# Design review: an antibody Fv against a bacterial HMA domain-containing protein

Target, a bacterial HMA domain-containing protein: MFNFSKSKKQNEDLKTVTLKLSGLHCTSCATNIDLTLEDTPGISSSDTNYQKSEAKITFDPVKTDLDSIRKIITDLGYQSE

Starting Fv: VH: QVQLVQSGAEVKKPGASVKLSCKASGYDFTRYEIHWVRQAPGQSLEWLGWILDYRANIQYSQKFQDRVTITRDTSARTSYMELSSLRSGDTAVYFCARIPLIQGGVRLDYWGKGTLVTVSS VL: DIQMTQSPDSLAVSLGERATINCKSSQSLLLSDVGKNPLAWYQQKPGQPPKVLIYWASTRESGVPDRFSASGSGTDFTLTISSLQAADVAVYYCHQRLGDPPTFGQGTKVEIK

Computed backbone of the complex, before any changes:
């Protein structure tokens, strides 16, 4: 029997934010952000759009937070608001 | 030690295809774009495309997109570039070079020695 | 595509004197929110691949001598060799990576006068 309670509870515990980014200059910048965030504990998904300069990030607020996510982006050489 | 070892020189006739290889060692292949850039004799550098090992990420020069195929074999740490329908204007040294993923990269920080492709009838 | 135009096409400079190479882009390269320009400079000697000297318009690559410096923003960029040495005889290229395709200048040949 699949654990529907676990799946439902994890979806309700996740947060999704959209961050406006600065410093993206090519499509591989978006890939760099997504790859790095998706390798980070607590990040469920990252979908960065180069043309819009936005990242849509879904994360577990128990394991990480927005300030930590922004620091990762800053350490990559970009900025977020 | 970082290395990009490119395949040997090729001599081809017009209308043929050529497939060049670029084998990487000494660094994390998955964290760098591989760019293909050519230089005709006495001419400037001309970008052909790049490939990254993540999410099948690949970009081609619009000028070459109908004739160029760039691939990779991650386990062999090798990128390939194939150019079809060769013409005399394709005579050039073909380089592979890498760009670090950080910030999507602005610098080709290491280059292979290049492969001379000569197209003559 | 962004065109990159270098000047001069060739330059002869006496040993120990300053060499100045200019690069102009057909549109601004400035990422105004972060104050950075995705522009690099390369040196290429005969029979060799290019070697990066400068990136982000002014940042010197590790191991590149201090006599190489660069400046500029937007559309106008400059590479300076403060005291030319024999080893600096080469062709120099600027290179932009604002979107795709990345493009190179036509090159500037530096020779000893």
């Amino acid at each position: 029997m699949f654990n529907f309670s676990k799946s439902k509870k994890q979806n309700e515990d996740l947060k999704t934010v959209t961050l406006k980014l600065s410093g993206l200059h090519c499509t591989s910048c978006a890939t760099n952000i997504d790859l790095t965030l998706e390798d980070t504990p607590g990040i469920s998904s990252s979908d960065t759009n180069y043309q819009k300069s936005e990242a849509k990030i879904t994360f577990d607020p128990v394991k990480t937070d927005l300030d930590s996510i922004r620091k990762i982006i800053t350490d990559l050489g970009y900025q977020s608001e | 030690q970082v290395q990009l070892v490119q395949s040997g020189a090729e001599v081809k006739k017009p209308g043929a295809s050529v497939k060049l290889s670029c084998k990487a060692s000494g660094y994390d292949f998955t964290r760098y774009e591989i760019h293909w850039v050519r230089q005709a004799p006495g001419q400037s550098l001309e970008w052909l495309g790049w490939i990254l090992d993540y999410r099948a990420n690949i970009q081609y020069s619009q000028k070459f997109q109908d004739r160029v195929t760039i691939t990779r074999d991650t386990s062999a740490r090798t990128s390939y570039m194939e150019l079809s329908s060769l013409r005399s204007g394709d005579t050039a040294v073909y380089f592979c070079a890498r760009i670090p993923l950080i910030q999507g990269g602005v610098r080709l920080d290491y280059w292979g020695k290049g492969t001379l492709v000569t197209v003559s009838s | 595509d962004i065109q990159m135009t270098q000047s001069p096409d060739s330059l002869a400079v006496s040993l120990g004197e300053r060499a100045t190479i200019n690069c102009k882009s057909s549109q601004s390269l400035l990422l105004s929110d972060v104050g950075k320009n995705p522009l690099a400079w390369y040196q290429q000697k005969p029979g060799q691949p290019p070697k990066v000297l400068i990136y982000w318009a002014s940042t010197r690559e590790s191991g590149v001598p201090d006599r190489f410096s660069a400046s500029g923003s937007g559309t106008d960029f400059t590479l300076t060799i403060s005291s030319l040495q024999a080893a600096d005889v080469a062709v120099y290229y600027c290179h932009q990576r604002l979107g795709d395709p990345p493009t190179f200048g036509q090159g500037t040949k530096v020779e000893i006068k």

In the starting model, the heavy chain lay along the target helix bearing Thr31, Leu35 and Asp39, while the light chain gathered around His25 in the adjoining loop. Binder residues carry the prefix H: (heavy) or L: (light), target residues carry none, and numbering is sequential along each chain. Every structure and binding outcome here was computed, not measured.

## 1. H:Arg31 and H:Gln103

Lysine in place of H:Arg31, with proline in place of H:Gln103, weakened predicted binding. The arginine, in CDR-H1, had rested against Leu35 and formed a salt bridge with Asp39; the glutamine, in CDR-H3, had no consistent partner. The variant could not be placed reliably on the target, so neither change could be singled out. The starting design remained the current lead.

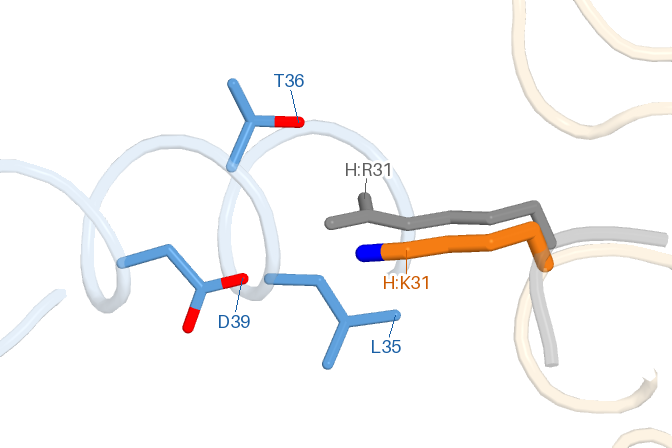
Lysine in place of H:Arg31 near Leu35, Thr36 and Asp39, with the old side chain gray, the new one orange and target residues blue. Each close-up shows one of several predicted models, with close polar atoms joined by dashes; the text counts only contacts that most of the models share.

## 2. H:Leu101

Arginine in place of H:Leu101 gave what was probably a far better binder. The CDR-H3 leucine had leaned on Asn32 and hydrogen-bonded to it through the backbone. Arginine kept that bond and added others to Asn32 and Thr36, suggesting that a long hydrogen-bond donor suited this polar patch. Further along the loop, H:Gln103 and H:Gly104 gained backbone bonds with Leu76, and H:Val106 reached His25. This became the current lead.

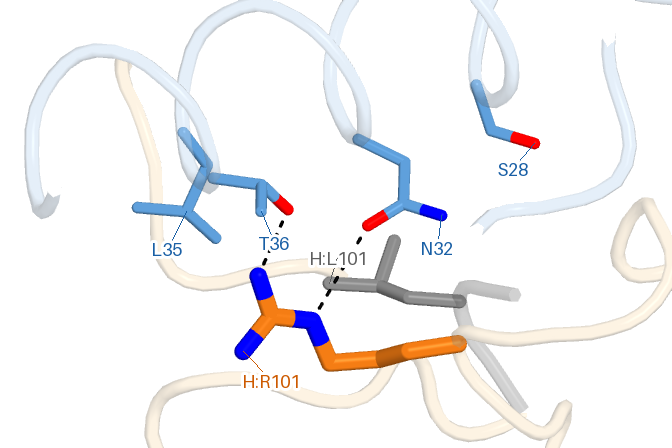
Arginine in place of H:Leu101, with Ser28, Asn32, Leu35 and Thr36.

## 3. L:Val34

With leucine in place of L:Val34, modelled binding was impaired. Valine, in CDR-L1, had sat against Ser22 and Gly23; leucine traded Ser22 for Gln79. Hydrogen bonds from L:Asp33 to the Gly23 backbone and from H:Gly104 to Tyr78 disappeared, perhaps because leucine's shape unsettled the neighbouring loops. Valine stayed.

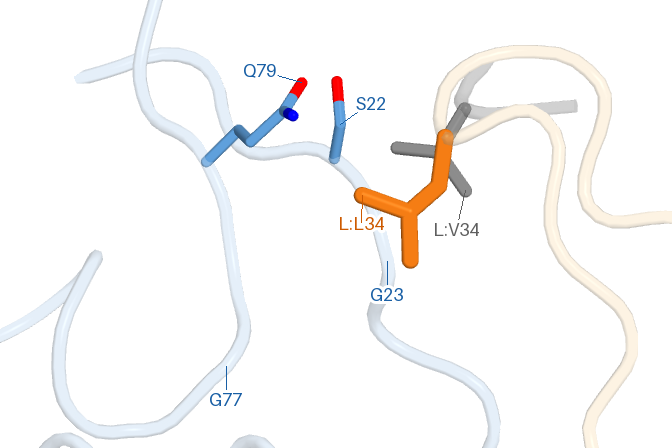
Leucine in place of L:Val34, with Ser22, Gly23, Gly77 and Gln79.

## 4. H:Ile102 and H:Gln103

Valine in place of H:Ile102, with asparagine in place of H:Gln103, was beneficial for predicted binding. Position 102 still only grazed Asp75 and Leu76, and position 103 kept its backbone bond with Leu76. Elsewhere, H:Asn57 settled against Thr31 and H:Arg101 lost its backbone bond to Asn32. These contacts did not explain the gain. Both changes joined H:Arg101 in the current lead.

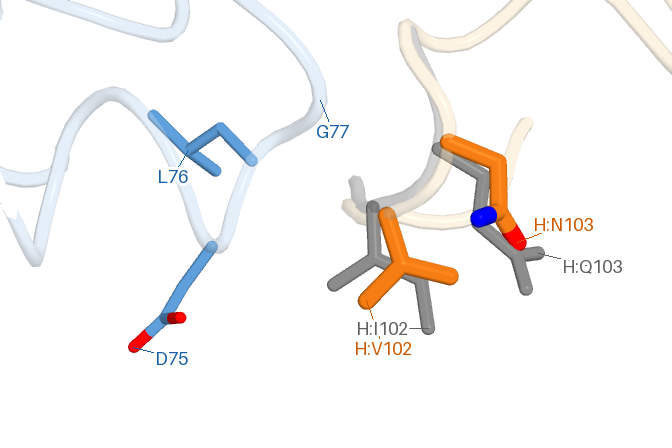
Valine in place of H:Ile102 and asparagine in place of H:Gln103, with Asp75, Leu76 and Gly77.

## 5. L:Val34

Isoleucine in place of L:Val34 had essentially no effect on predicted binding. It met Ser22 and Gly23 just as valine had. Both branch at the beta carbon, unlike leucine, which may be why this change was tolerated. The current lead kept valine.

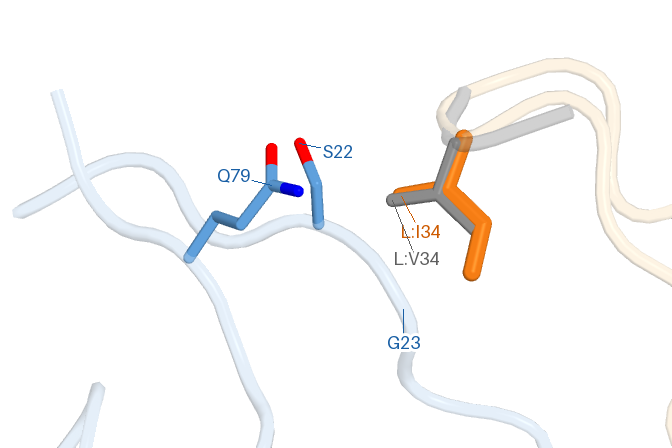
Isoleucine in place of L:Val34, with Ser22, Gly23 and Gln79.

## 6. H:Val102

Isoleucine in place of H:Val102 was probably a neutral change. Either side chain merely brushed Asp75 and Leu76. Because this undid half of step 4 at no evident cost, H:Asn103 was the likelier source of that gain. Valine was retained.

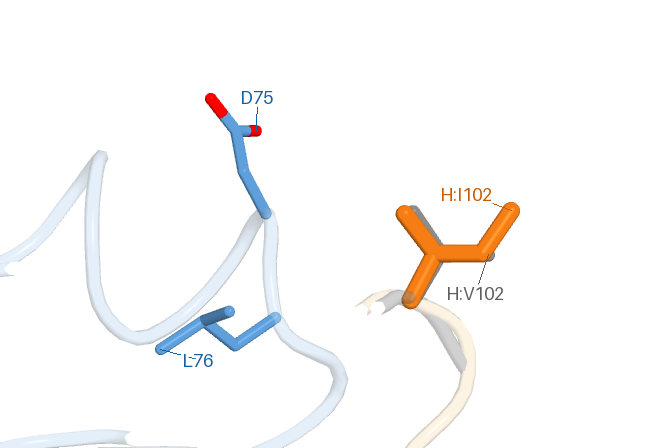
Isoleucine in place of H:Val102, with Asp75 and Leu76.

## 7. L:Pro38

With histidine in place of L:Pro38, computed binding was severely impaired. This CDR-L1 position still touched His25, but H:Gly104 lost its bond to Tyr78, and H:Tyr54 and H:Asn57 lost packing against the helix. Proline's compact, rigid ring may have shaped the pocket around His25 in a way histidine could not. The change was dropped.

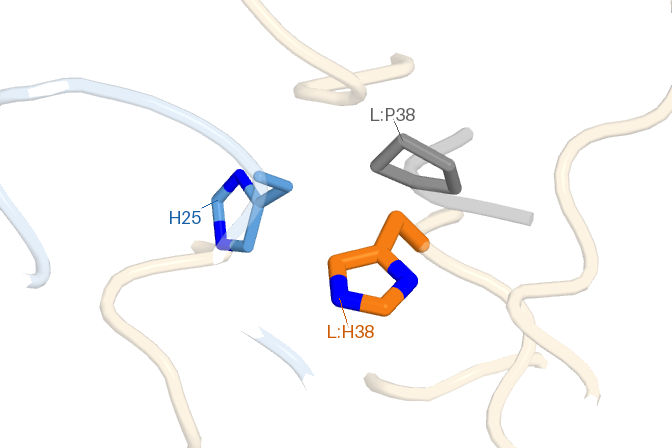
Histidine in place of L:Pro38, with His25.

## 8. H:Gly105 and L:Val34

Proline in place of H:Gly105, with isoleucine in place of L:Val34, was very harmful to predicted binding. Glycine, in CDR-H3, had only skimmed His25 and Tyr78, whereas proline pressed against His25, Ser28 and Cys29. Isoleucine added a contact with Gln79. Meanwhile, H:Trp50 came away from Ser28 and H:Asn57 from Thr31. Since isoleucine alone had been tolerated, suspicion fell on proline. Neither was kept.

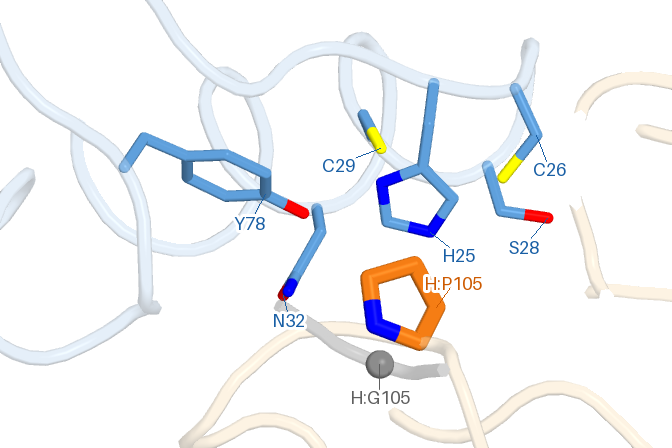
Proline in place of H:Gly105, with His25, Cys26, Ser28, Cys29, Asn32 and Tyr78.

## 9. H:Tyr54 and H:Gly105

Arginine in place of H:Tyr54, with proline in place of H:Gly105, greatly weakened predicted binding. The CDR-H2 tyrosine had covered Thr31, Asp34 and Leu35 and hydrogen-bonded to Glu38. Arginine retained only Leu35 and formed a salt bridge with Asp39, while H:Arg55 lost its own with Asp34. Proline again met His25 and Cys29, and its presence left the arginine's separate effect unknown. The current lead stood.

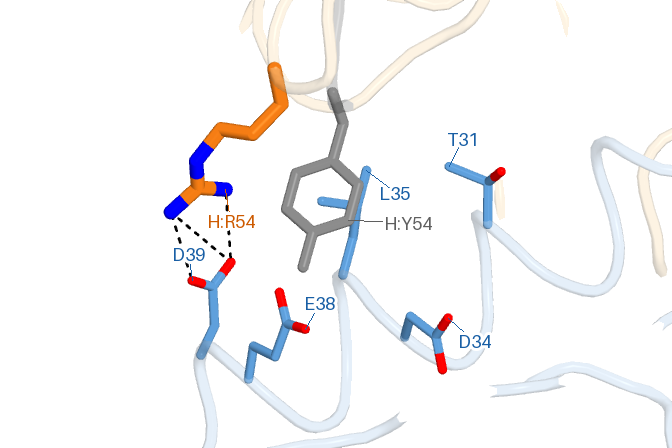
Arginine in place of H:Tyr54, with Thr31, Asp34, Leu35, Glu38 and Asp39.

## 10. H:Gly104

Alanine in place of H:Gly104 probably made little difference to binding. Glycine's backbone had bonded to His25, Leu76 and Tyr78. Alanine kept the first two bonds and exchanged the third for packing against Tyr78, apparently an even trade. Glycine stayed.

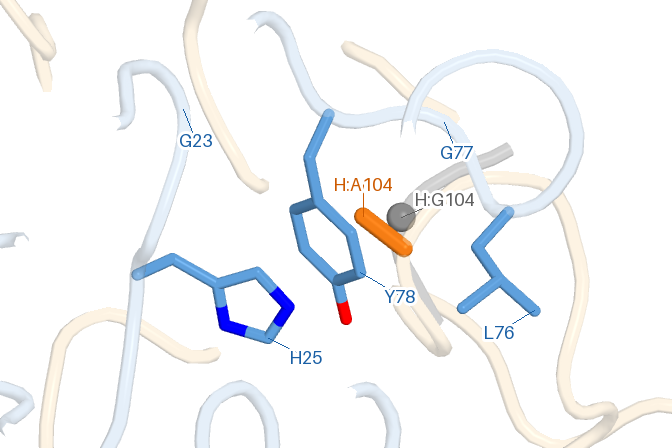
Alanine in place of H:Gly104, with Gly23, His25, Leu76, Gly77 and Tyr78.

## 11. H:Gly104 and L:Val34

With alanine in place of H:Gly104 and isoleucine in place of L:Val34, modelled binding was impaired. Each had been neutral alone, and each made the same contacts as it had then, so the contacts offered no clear cause. Two slightly larger side chains near the same target loop may have been too much together. The pair was discarded.

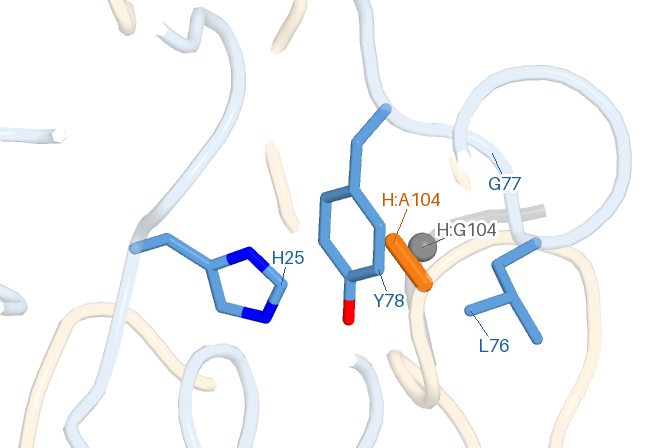
Alanine in place of H:Gly104, with His25, Leu76, Gly77 and Tyr78.

## 12. H:Gly105

Proline in place of H:Gly105, on its own, was very harmful to predicted binding. It again lay against His25, Ser28 and Cys29, but H:Gly104 lost its bonds to His25 and Tyr78, and H:Val106 left His25. Proline restricts the backbone and adds bulk, so it probably disturbed a loop shape that glycine allowed. This change could by itself account for steps 8 and 9, and it was not adopted.

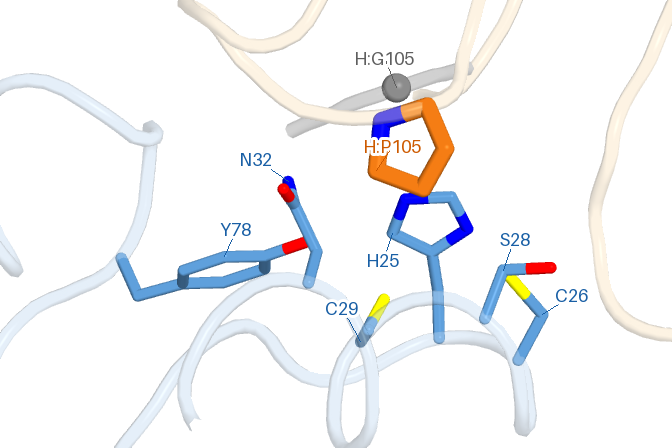
Proline in place of H:Gly105, with His25, Cys26, Ser28, Cys29, Asn32 and Tyr78.

## 13. L:Leu31

Isoleucine in place of L:Leu31 sharply weakened predicted binding. The CDR-L1 leucine had spanned Gly23 and His25; isoleucine reached only His25, and L:Asp33 lost its bond to the Gly23 backbone. As the two side chains are isomers, the position of the branch seemed to matter. Leucine stayed.

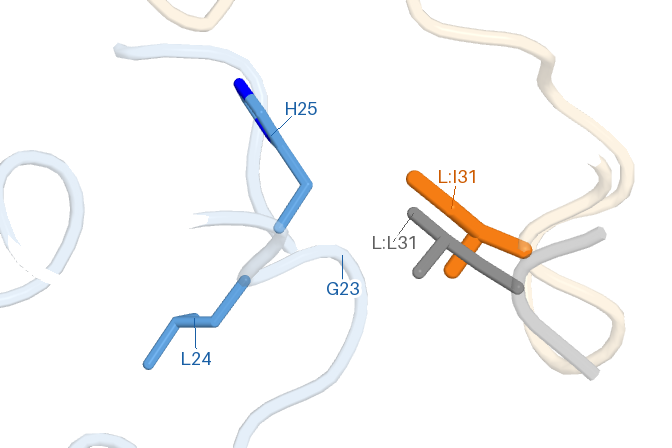
Isoleucine in place of L:Leu31, with Gly23, Leu24 and His25.

## 14. L:Pro38 and L:Leu98

Asparagine in place of L:Pro38, with valine in place of L:Leu98, gave what was probably a far worse binder. Position 38 barely reached His25, and position 98, in CDR-L3, lost its already faint contact there. H:Asn103 gained bonds to His25 and the Gly77 backbone, but H:Gly104 lost those to His25 and Leu76. The result fitted a need for proline at 38, although valine's share was unresolved. Neither change was carried forward.

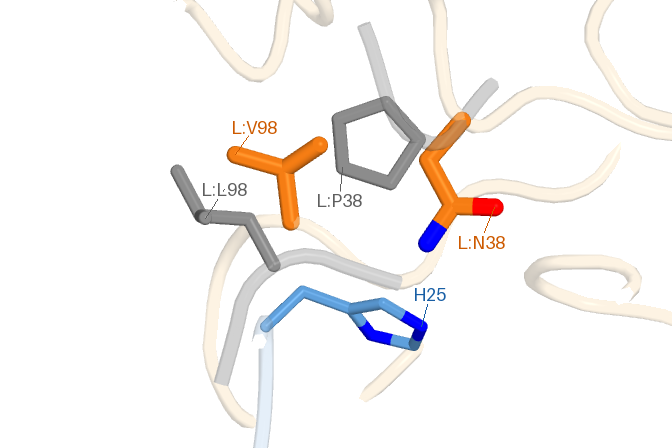
Asparagine in place of L:Pro38 and valine in place of L:Leu98, with His25.

## 15. L:Leu31 and L:Val34

With isoleucine in place of both L:Leu31 and L:Val34, computed binding was severely impaired. As in step 13, position 31 lost Gly23 and L:Asp33 lost its bond there. L:Pro38 also left His25, and H:Gly104 lost its bond to Tyr78. An added Gln79 contact at position 34 evidently did not compensate. The current lead was unchanged.

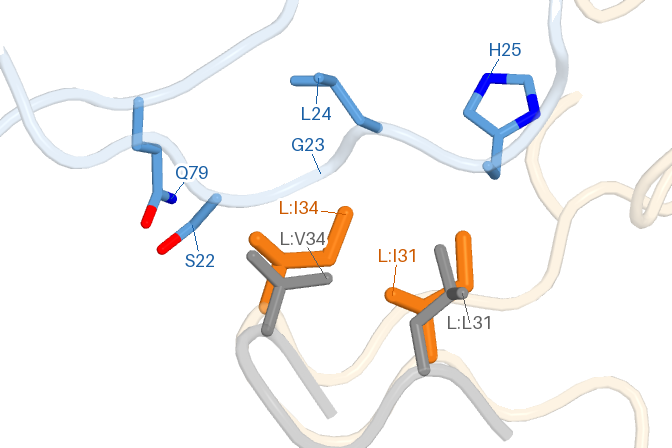
Isoleucine in place of L:Leu31 and L:Val34, with Ser22, Gly23, Leu24, His25 and Gln79.

## The final design

The best design came from step 4 and carried H:Arg101, H:Val102 and H:Asn103. It was predicted to bind far better than the start, with a confidently modelled interface.

Final Fv: VH: QVQLVQSGAEVKKPGASVKLSCKASGYDFTRYEIHWVRQAPGQSLEWLGWILDYRANIQYSQKFQDRVTITRDTSARTSYMELSSLRSGDTAVYFCARIPRVNGGVRLDYWGKGTLVTVSS VL: DIQMTQSPDSLAVSLGERATINCKSSQSLLLSDVGKNPLAWYQQKPGQPPKVLIYWASTRESGVPDRFSASGSGTDFTLTISSLQAADVAVYYCHQRLGDPPTFGQGTKVEIK

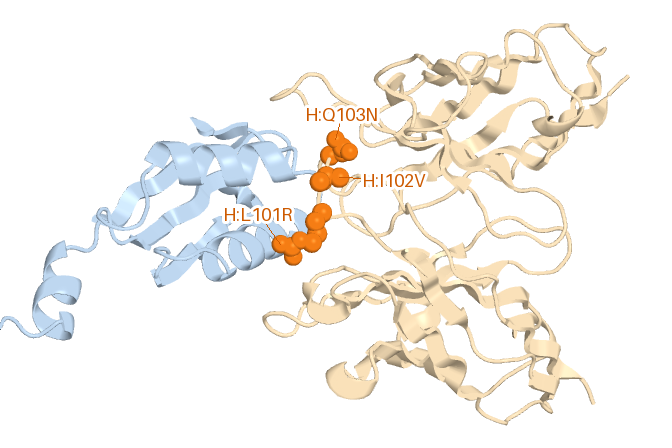
The final complex, with the target pale blue, the binder pale orange and the side chains that differ from the start as orange spheres.

## What this target wants

Along the helix, the predictions favored a long polar side chain at H:101, where arginine reached Thr36 and brought the largest gain. The best model also paired H:Arg31 with Asp39 and H:Arg55 with Asp34 and Glu38, and laid H:Tyr54 across Thr31 and Leu35, though none of these three was tested alone.

Near Leu76 and Tyr78, the models favored backbone hydrogen bonds from CDR-H3, with asparagine at H:103, a small residue at H:104 and glycine at H:105. Valine and isoleucine served equally at H:102.

Around Gly23 and His25, they favored closely fitted nonpolar shapes: leucine at L:31, proline at L:38, and valine or isoleucine at L:34. They argued against proline at H:105, isoleucine at L:31, leucine at L:34, replacing L:Pro38 with a polar residue, and enlarging H:104 and L:34 together.